# Minibinder design against an Actinomycetes cupin domain-containing protein

The target is a cupin domain-containing protein from Actinomycetes.

Target sequence: MQITRSSVATVKGPADWFTGDVYIDAVAAAPDPSRVSANLVHFMPGARTHWHRHPLSQTVFVTEGVGLCQRRGGPVEVIRPGDRVLFEAYEEHWHGAAPDRLMVHLAINEGDEHHAVVHWGEPVTDDEYRAEPAG

Starting binder: VRDYSIYFLRALLIIDRLLGPGQVSDFYEIGRDVADEDDDDDDDGRMTRDQFERVLRRIRKALQERLRRR

The predicted pose of the binder on its target:
């Protein structure tokens, strides 16, 4: 049993992976042979990930605020506290905060046998970010 | 030497929930202003106790001004 107290410092997400300001708290990093990790990710208004994909799935569980997400080729979707999104293996996507609200979510990731977790792509442009939902 | 940024983030969440859309960015900017005053070259998101106390005083003033307009 390992207890980490809530006073652990948060880490700012790098500009190579995020647009806008993002703050990341480690929640879990399972020891070998497990490859599961979890982070609590705080997005400032308008902040978002770059386009990215995972060799395995990612689950995002929204805890606060209002978020947006999109898979490549799909519409922008609004996500709210209690919502959970499963991004499938190699499904290119992004997620972040709405333009005028914070968003916080838990991210649960799985590393593959080579310890790869994520493959980062290009930034999400303002035009892509502000696209209206289809339908 | 403690990092107080998590407490600032918690304050921002409360403000965002209470004041609604379009308000929290002004309060986030207070944190950036305080960091700039201290000439913080490494924007790693860390916040000292002194910085956090200064941020809280300015947040209080900003909230009081909004309540005064009611």
């Amino acid at each position: 049993m390992q207890i980490t107290r809530s006073s652990v410092a948060t880490v700012k997400g790098p500009a190579d992976w995020f647009t806008g300001d993002v703050y990341i708290d480690a929640v879990a990093a399972a020891p070998d042979p497990s490859r599961v990790s979890a982070n609590l990710v705080h997005f400032m208004p308008g902040a978002r990930t770059h386009w990215h994909r995972h060799p395995l799935s990612q689950t995002v569980f929204v805890t606060e605020g209002v978020g947006l997400c999109q898979r490549r080729g799909g519409p922008v979707e609004v996500i709210r506290p209690g919502d959970r999104v499963l991004f499938e293996a190699y499904e290119e996507h992004w997620h972040g905060a709405a333009p005028d609200r914070l968003m916080v979510h838990l991210a649960i990731n799985e590393g593959d046998e080579h310890h790869a977790v994520v493959h980062w792509g290009e930034p999400v442009t303002d035009d892509e970010y502000r696209a209206e939902p289809a339908g | 030497v403690r990092d107080y940024s998590i407490y600032f983030l918690r304050a921002l969440l409360i403000i965002d929930r209470l004041l609604g859309p379009g308000q929290v960015s002004d309060f986030y900017e207070i944190g950036r202003d305080v960091a700039d005053e201290d000439d913080d070259d490494d924007d790693d998101g860390r916040m000292t106790r002194d910085q956090f106390e200064r941020v809280l005083r300015r947040i209080r003033k900003a909230l009081q001004e909004r309540l005064r307009r009611r």

All structures, and all gains, losses or ties in binding, are computed rather than measured.

## Helices 1 and 2 against the target's loops and strands

Trial 1 makes four replacements in the binder: aspartate 16 to asparagine, arginine 17 to glutamate, arginine 32 to methionine and aspartate 43 to valine. The variant is predicted to bind worse than the starting design, which remains the running best. Originally, binder Asp16 forms a salt bridge with target Arg101, and binder Arg17 another with target Glu64. The variant cannot be placed reliably. Neutralizing one charge and reversing the other plausibly breaks both pairs, though no replacement is tested separately.

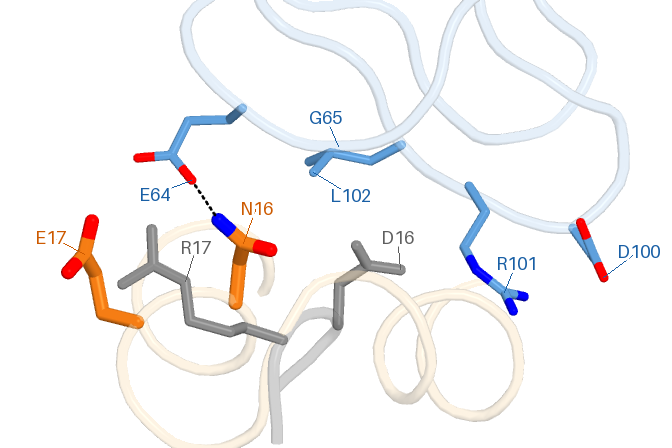
Binder aspartate 16 to asparagine and arginine 17 to glutamate, with old side chains in gray, new ones in orange, and target residues including Glu64, Arg101 and Leu102 in blue. Only one of the repeated predictions is pictured each time, with dashes for its possible hydrogen bonds; some don't hold up in repeat predictions, and the text doesn't count them.

Trial 2 changes isoleucine 6 to arginine and arginine 32 to lysine, and the calculation favors the pair. Binder Ile6 only grazes the target, whereas Arg6 lies against target Ser6 and Ser7 and hydrogen-bonds to the Ser6 backbone. Binder Arg32 sits near the like charge of target Lys12, while its replacement lightly touches target Asp21. The added hydrogen bond, reduced repulsion or both may be responsible. Both replacements carry forward.

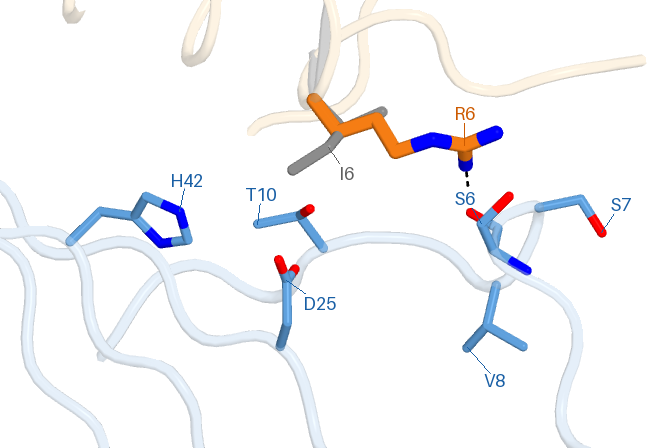
Binder isoleucine 6 to arginine, beside target Ser6, Ser7, Asp25 and His42.

In trial 3, tyrosine 28 to arginine is strongly disfavored by the calculation and is dropped. From helix 2, binder Tyr28 hydrogen-bonds to target Asp21 and Tyr23 and rests against both, as well as Met44. Arginine gains a salt bridge to Asp21 but loses Tyr23, and contacts near the binder's N-terminus shift. A charge pair appears to be a poor substitute for the ring and its hydroxyl.

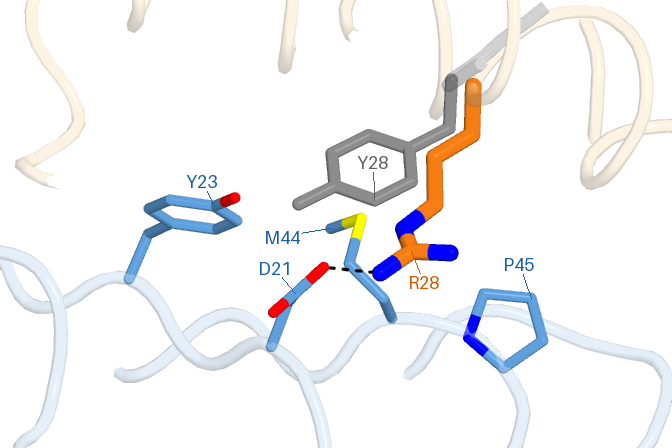
Binder tyrosine 28 to arginine, with target Asp21, Tyr23, Met44 and Pro45.

Trial 4 combines aspartate 16 to serine with aspartate 44 to asparagine. Predicted binding is far worse, so neither is kept. In the running best, binder Asp16 pairs with target Arg101 and hydrogen-bonds to the backbone of target Leu102, while binder Asp44 hardly reaches the target. No dependable bound structure emerges for the variant. Short, neutral serine is the likelier cause, since it cannot supply the salt bridge.

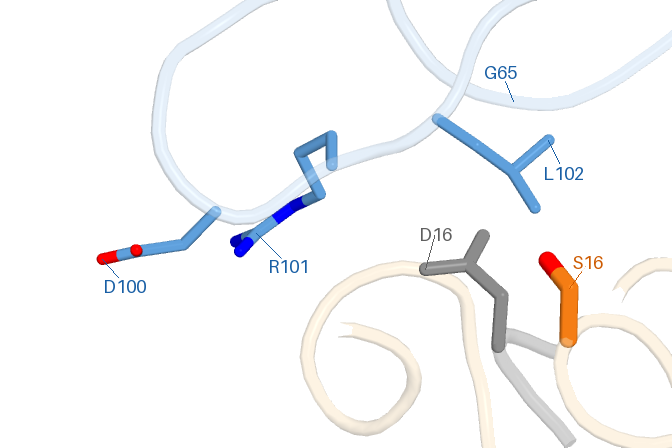
Binder aspartate 16 to serine, near target Asp100, Arg101 and Leu102.

## The surface around target Tyr23 and His42

Trial 5, glycine 45 to alanine, is predicted to bind better and becomes the running best. Gly45, in a binder loop, only brushes target Tyr23; alanine settles against target Val11, Lys12 and Tyr23. The methyl group probably fills a small gap. This seems to outweigh two losses: the hydrogen bond from binder Asp16 to target Leu102, and a salt bridge from binder Asp43 to target Lys12.

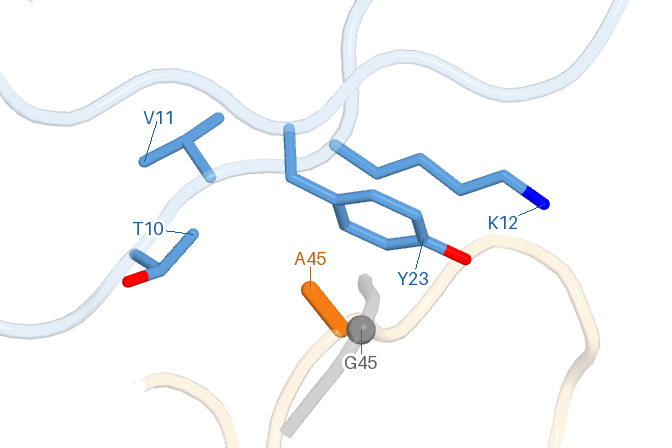
Binder glycine 45 to alanine, with target Thr10, Val11, Lys12 and Tyr23.

Leucine 9 to histidine and aspartate 43 to glutamate, together in trial 6, are disfavored by the calculation and set aside. Binder Leu9, on helix 1, lies across target Tyr23 and His42, but histidine keeps only Tyr23. Either acid at binder position 43 just skims target Lys12, which suggests that the loss comes from the more polar side chain at position 9.

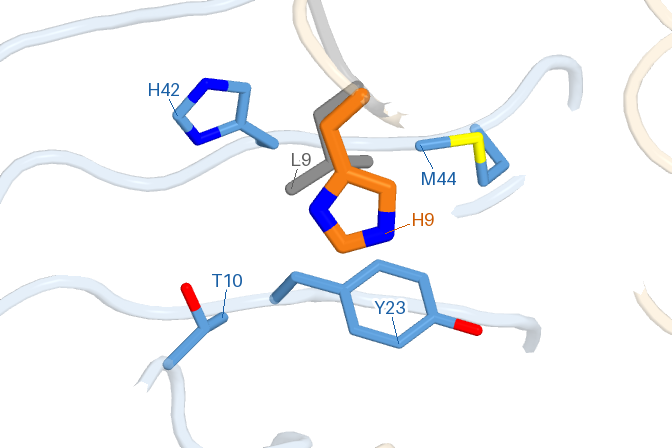
Binder leucine 9 to histidine, facing target Tyr23, His42 and Met44.

Trial 7 tests leucine 9 to tyrosine alone, and it is predicted to bind far worse. Tyrosine retains the contacts with target Tyr23 and His42, reaches Met44, and hydrogen-bonds to Asp25 and His42. Elsewhere, however, binder Asp3 loses target Ala9 and Thr10, and binder Leu13 loses target Glu64. The larger ring may disturb how helix 1 sits, though the contacts alone do not explain so large a drop. Leucine stays.

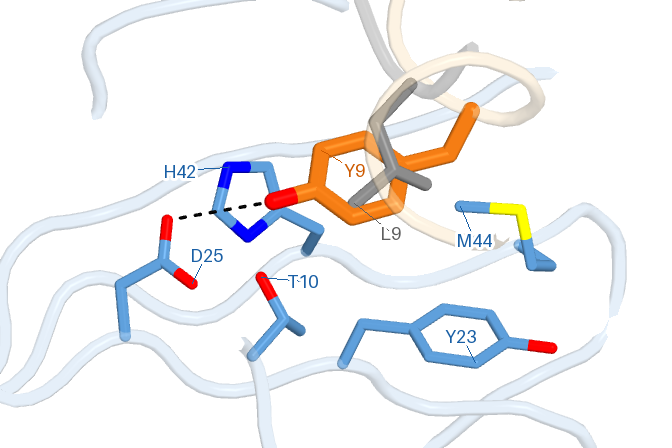
Binder leucine 9 to tyrosine, among target Tyr23, Asp25, His42 and Met44.

Trial 8 changes arginine 6 to threonine and leucine 9 to threonine, a combination the calculation strongly disfavors. The variant has no reliable placement on the target and is discarded. Threonine may be too short both to reach target Ser6, as the arginine does, and to cover target Tyr23 and His42, as the leucine does.

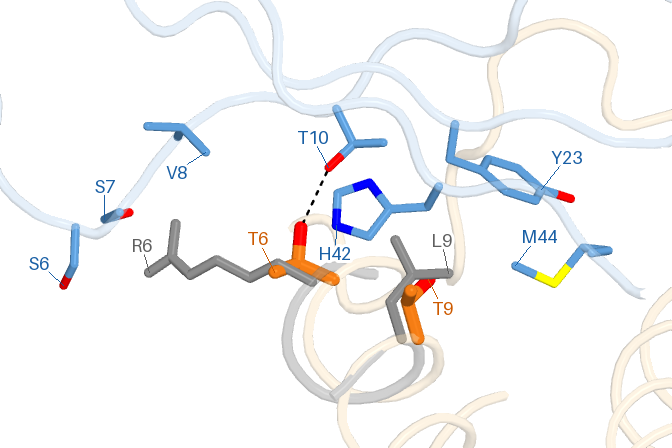
Binder arginine 6 to threonine and leucine 9 to threonine, with target Ser6, Ser7, Tyr23 and His42.

## The patch around target Glu64 and Leu102

Trial 9 brings together leucine 9 to glutamate, leucine 13 to methionine, valine 24 to phenylalanine and alanine 45 to leucine. It is predicted to bind far worse, and the running best stands. Beforehand, binder Leu13 touches target Glu64, Leu102 and Val104, and binder Val24 touches target Pro45 and Leu102. The new contacts are too uncertain to read. A charge at position 9 or crowding at 24 and 45 could each contribute.

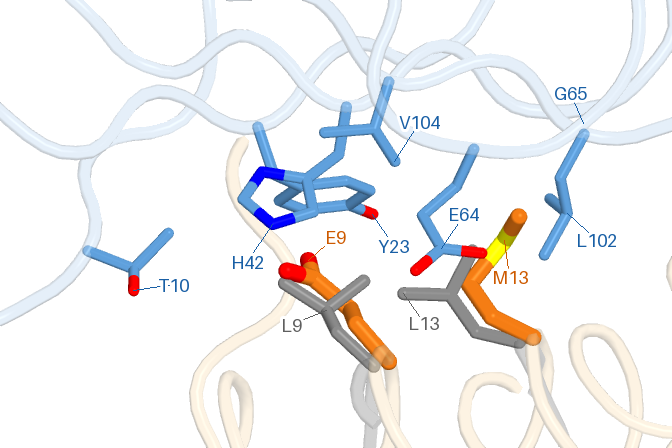
Binder leucine 13 to methionine and leucine 9 to glutamate, overlaid on the earlier design's pose near target Tyr23, His42, Glu64, Leu102 and Val104.

In trial 10, leucine 13 to threonine is favored by the calculation and carried forward. Threonine keeps target Glu64 and Leu102 but gives up Val104. Meanwhile, binder Leu12 reaches target Met44, and binder Asp16 regains its hydrogen bond to the target Leu102 backbone. A smaller, partly polar side chain may suit the neighboring glutamate and let helix 1 settle more snugly.

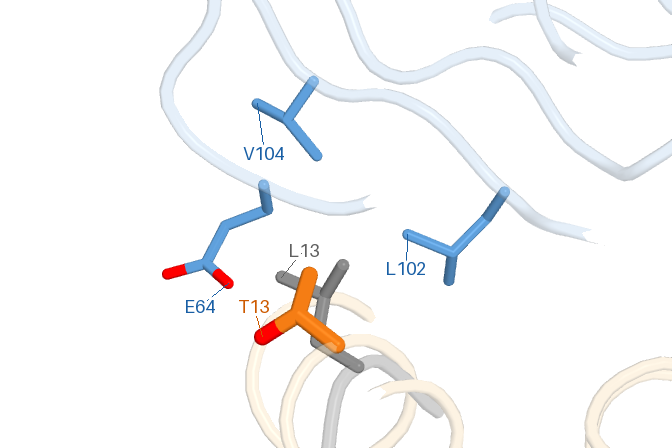
Binder leucine 13 to threonine, against target Glu64, Leu102 and Val104.

## The N-terminal segments of binder and target

Trial 11 changes aspartate 3 to asparagine, arginine 6 to isoleucine, tyrosine 28 to valine and leucine 56 to arginine. The calculation strongly disfavors the set, and none is kept. Binder Arg6 by now hydrogen-bonds to the backbone of target Ser6 and Val8 and forms a salt bridge with target Asp25; isoleucine merely rests on Asp25. Binder Val28 keeps only target Met44, binder Asn3 makes little contact, and position 56 has no stable partner either way. The binder also shifts on the target. The lost polar bonds at positions 6 and 28 are plausible causes.

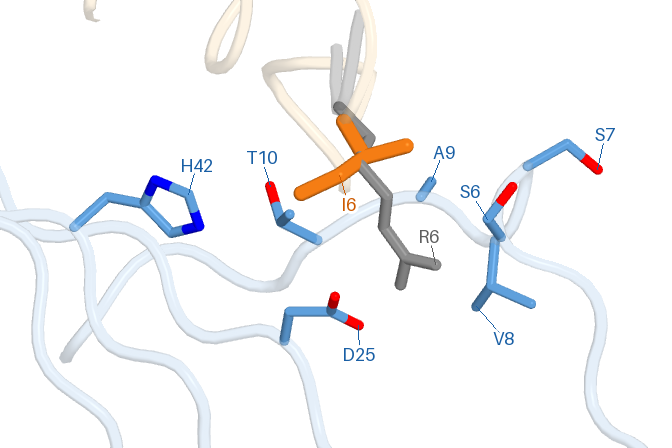
Binder arginine 6 to isoleucine, near target Ser6, Val8, Asp25 and His42.

Trial 12 isolates aspartate 3 to asparagine, which is predicted to bind about as well as the running best and is not adopted. Binder Asp3 lies against target Ala9 and hydrogen-bonds to the Thr10 backbone, while asparagine only grazes both. Binder Arg6 also loses its bonds to target Val8 and Asp25. These contacts appear dispensable, so this replacement by itself is unlikely to explain trial 11.

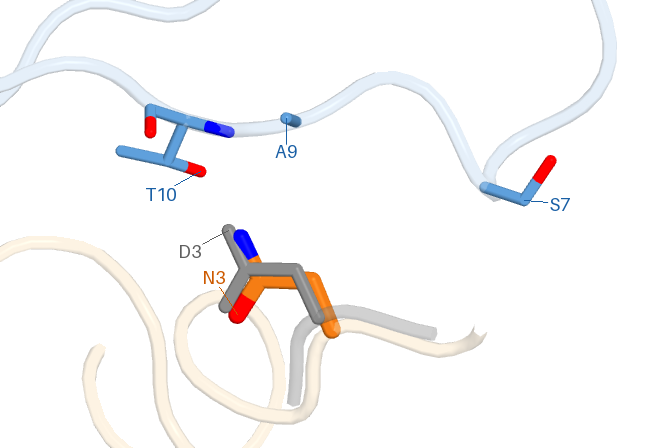
Binder aspartate 3 to asparagine, beside target Ser7, Ala9 and Thr10.

Trial 13 repeats aspartate 3 to asparagine alongside serine 5 to alanine, aspartate 44 to valine and arginine 66 to lysine. This variant is predicted to bind better, and all four enter the running best. Binder Asp44 has no lasting contact, but Val44 leans on target Tyr23 and makes a backbone hydrogen bond to it, while binder Asp43 comes against target Lys12. Binder positions 3 and 5 touch only lightly, and 66 has no steady partner. A less acidic, more hydrophobic loop is the likeliest explanation, although valine is not tested alone.

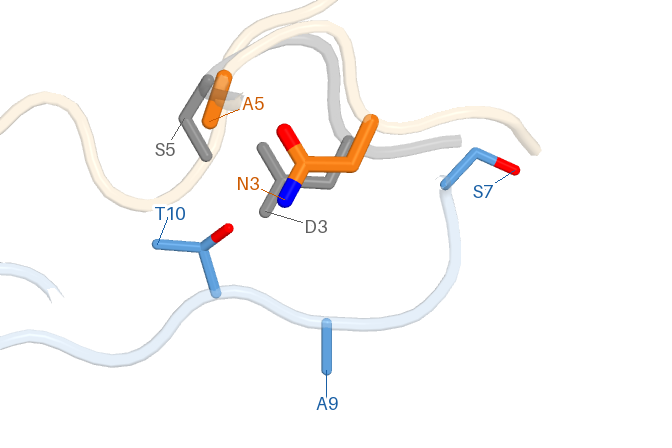
Binder aspartate 3 to asparagine and serine 5 to alanine, with target Ser7, Ala9 and Thr10.

## The binder's loops and their supporting helices

Trial 14 changes threonine 13 to leucine, glycine 22 to asparagine, lysine 32 to asparagine and alanine 45 to histidine. Predicted binding is much worse, and all four are dropped. Binder Leu13 regains target Val104, but binder Leu12 loses target Met44. Binder Asn22 preserves the backbone hydrogen bond with target Asp100, whereas Asn32 gives up the salt bridge that the lysine now makes with target Asp21. Binder His45 trades target Val11 for Lys12. Undoing trial 10, losing the Asp21 pairing and enlarging position 45 may all contribute.

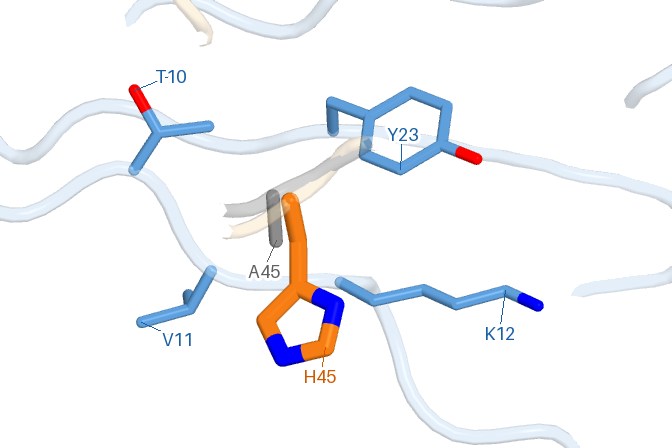
Binder alanine 45 to histidine, near target Val11, Lys12 and Tyr23.

Aspartate 16 to proline, in trial 15, is heavily disfavored by the calculation and is not kept. Proline still touches target Arg101 but loses that salt bridge and the hydrogen bond to target Leu102. In the following loop, binder Pro21 and Gly22 both let go of target Asp100. Proline removes the charge and probably distorts helix 1 as well, so the two effects cannot be separated.

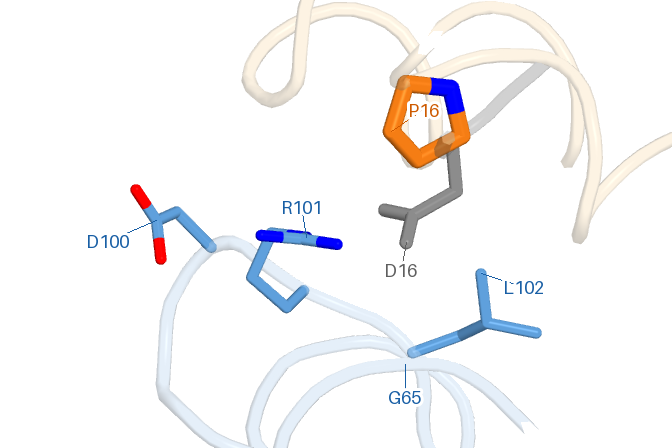
Binder aspartate 16 to proline, with target Asp100, Arg101 and Leu102.

Trial 16, valine 55 to alanine, leaves predicted binding essentially unchanged, and the running best keeps valine. Neither side chain at this position in binder helix 3 makes a persistent contact with the target, which probably explains the tie.

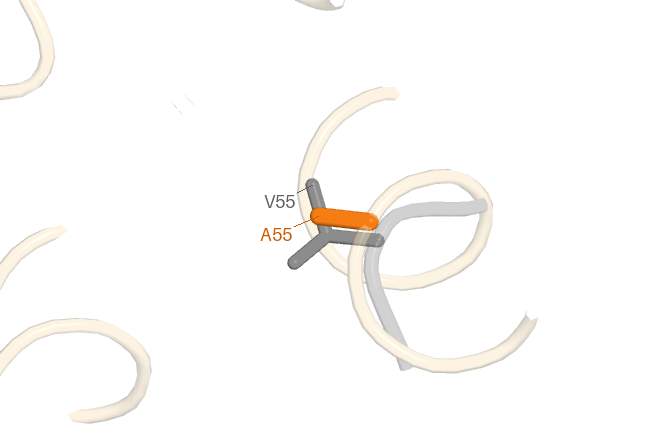
Binder valine 55 to alanine, with no target residue close enough to be drawn.

## The whole interface

The overall best is the design from trial 13, which also carries the replacements from trials 2, 5 and 10. It is predicted to bind far better than the starting design, and its interface is modelled with confidence.

Final binder: VRNYARYFLRALTIIDRLLGPGQVSDFYEIGKDVADEDDDDDDVARMTRDQFERVLRRIRKALQEKLRRR

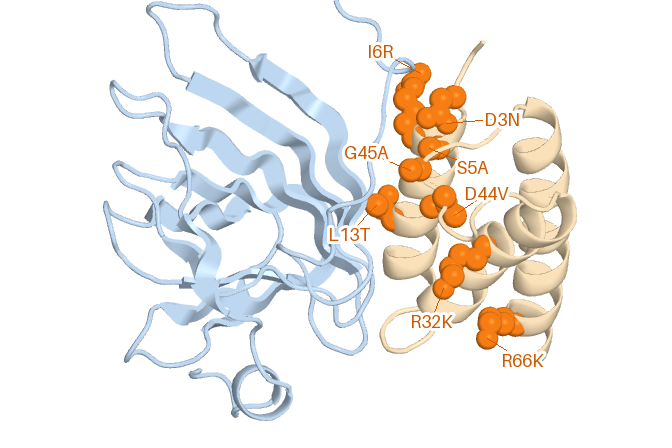
The final complex, with the target in pale blue, the binder in pale orange and the side chains that differ from the start as orange spheres.

On binder helix 1, the predictions favor an aspartate at 16 to engage target Arg101 and the Leu102 backbone, a medium aliphatic leucine at 9 against target Tyr23 and His42, and a small threonine at 13 beside target Glu64 and Leu102. On helix 2, they favor tyrosine at 28, which offers both packing and hydrogen bonds to target Asp21 and Tyr23. In the loop facing target Tyr23, they favor compact nonpolar residues: alanine at 45 and probably valine at 44.

Other modelled contacts are never tested singly. Binder Arg6 hydrogen-bonds to target Ser6, binder Arg17 and Lys32 pair with target Glu64 and Asp21 respectively, and binder Val24 covers target Pro45 and Leu102. Binder Pro21 and Gly22 hold the target loop at Asp100.

The predictions argue against proline at binder position 16, tyrosine at 9 and arginine at 28, even though the latter two add polar bonds. Less directly, the combined replacements warn against removing the charge at 16, placing polar residues at 9 and adding bulk at 45.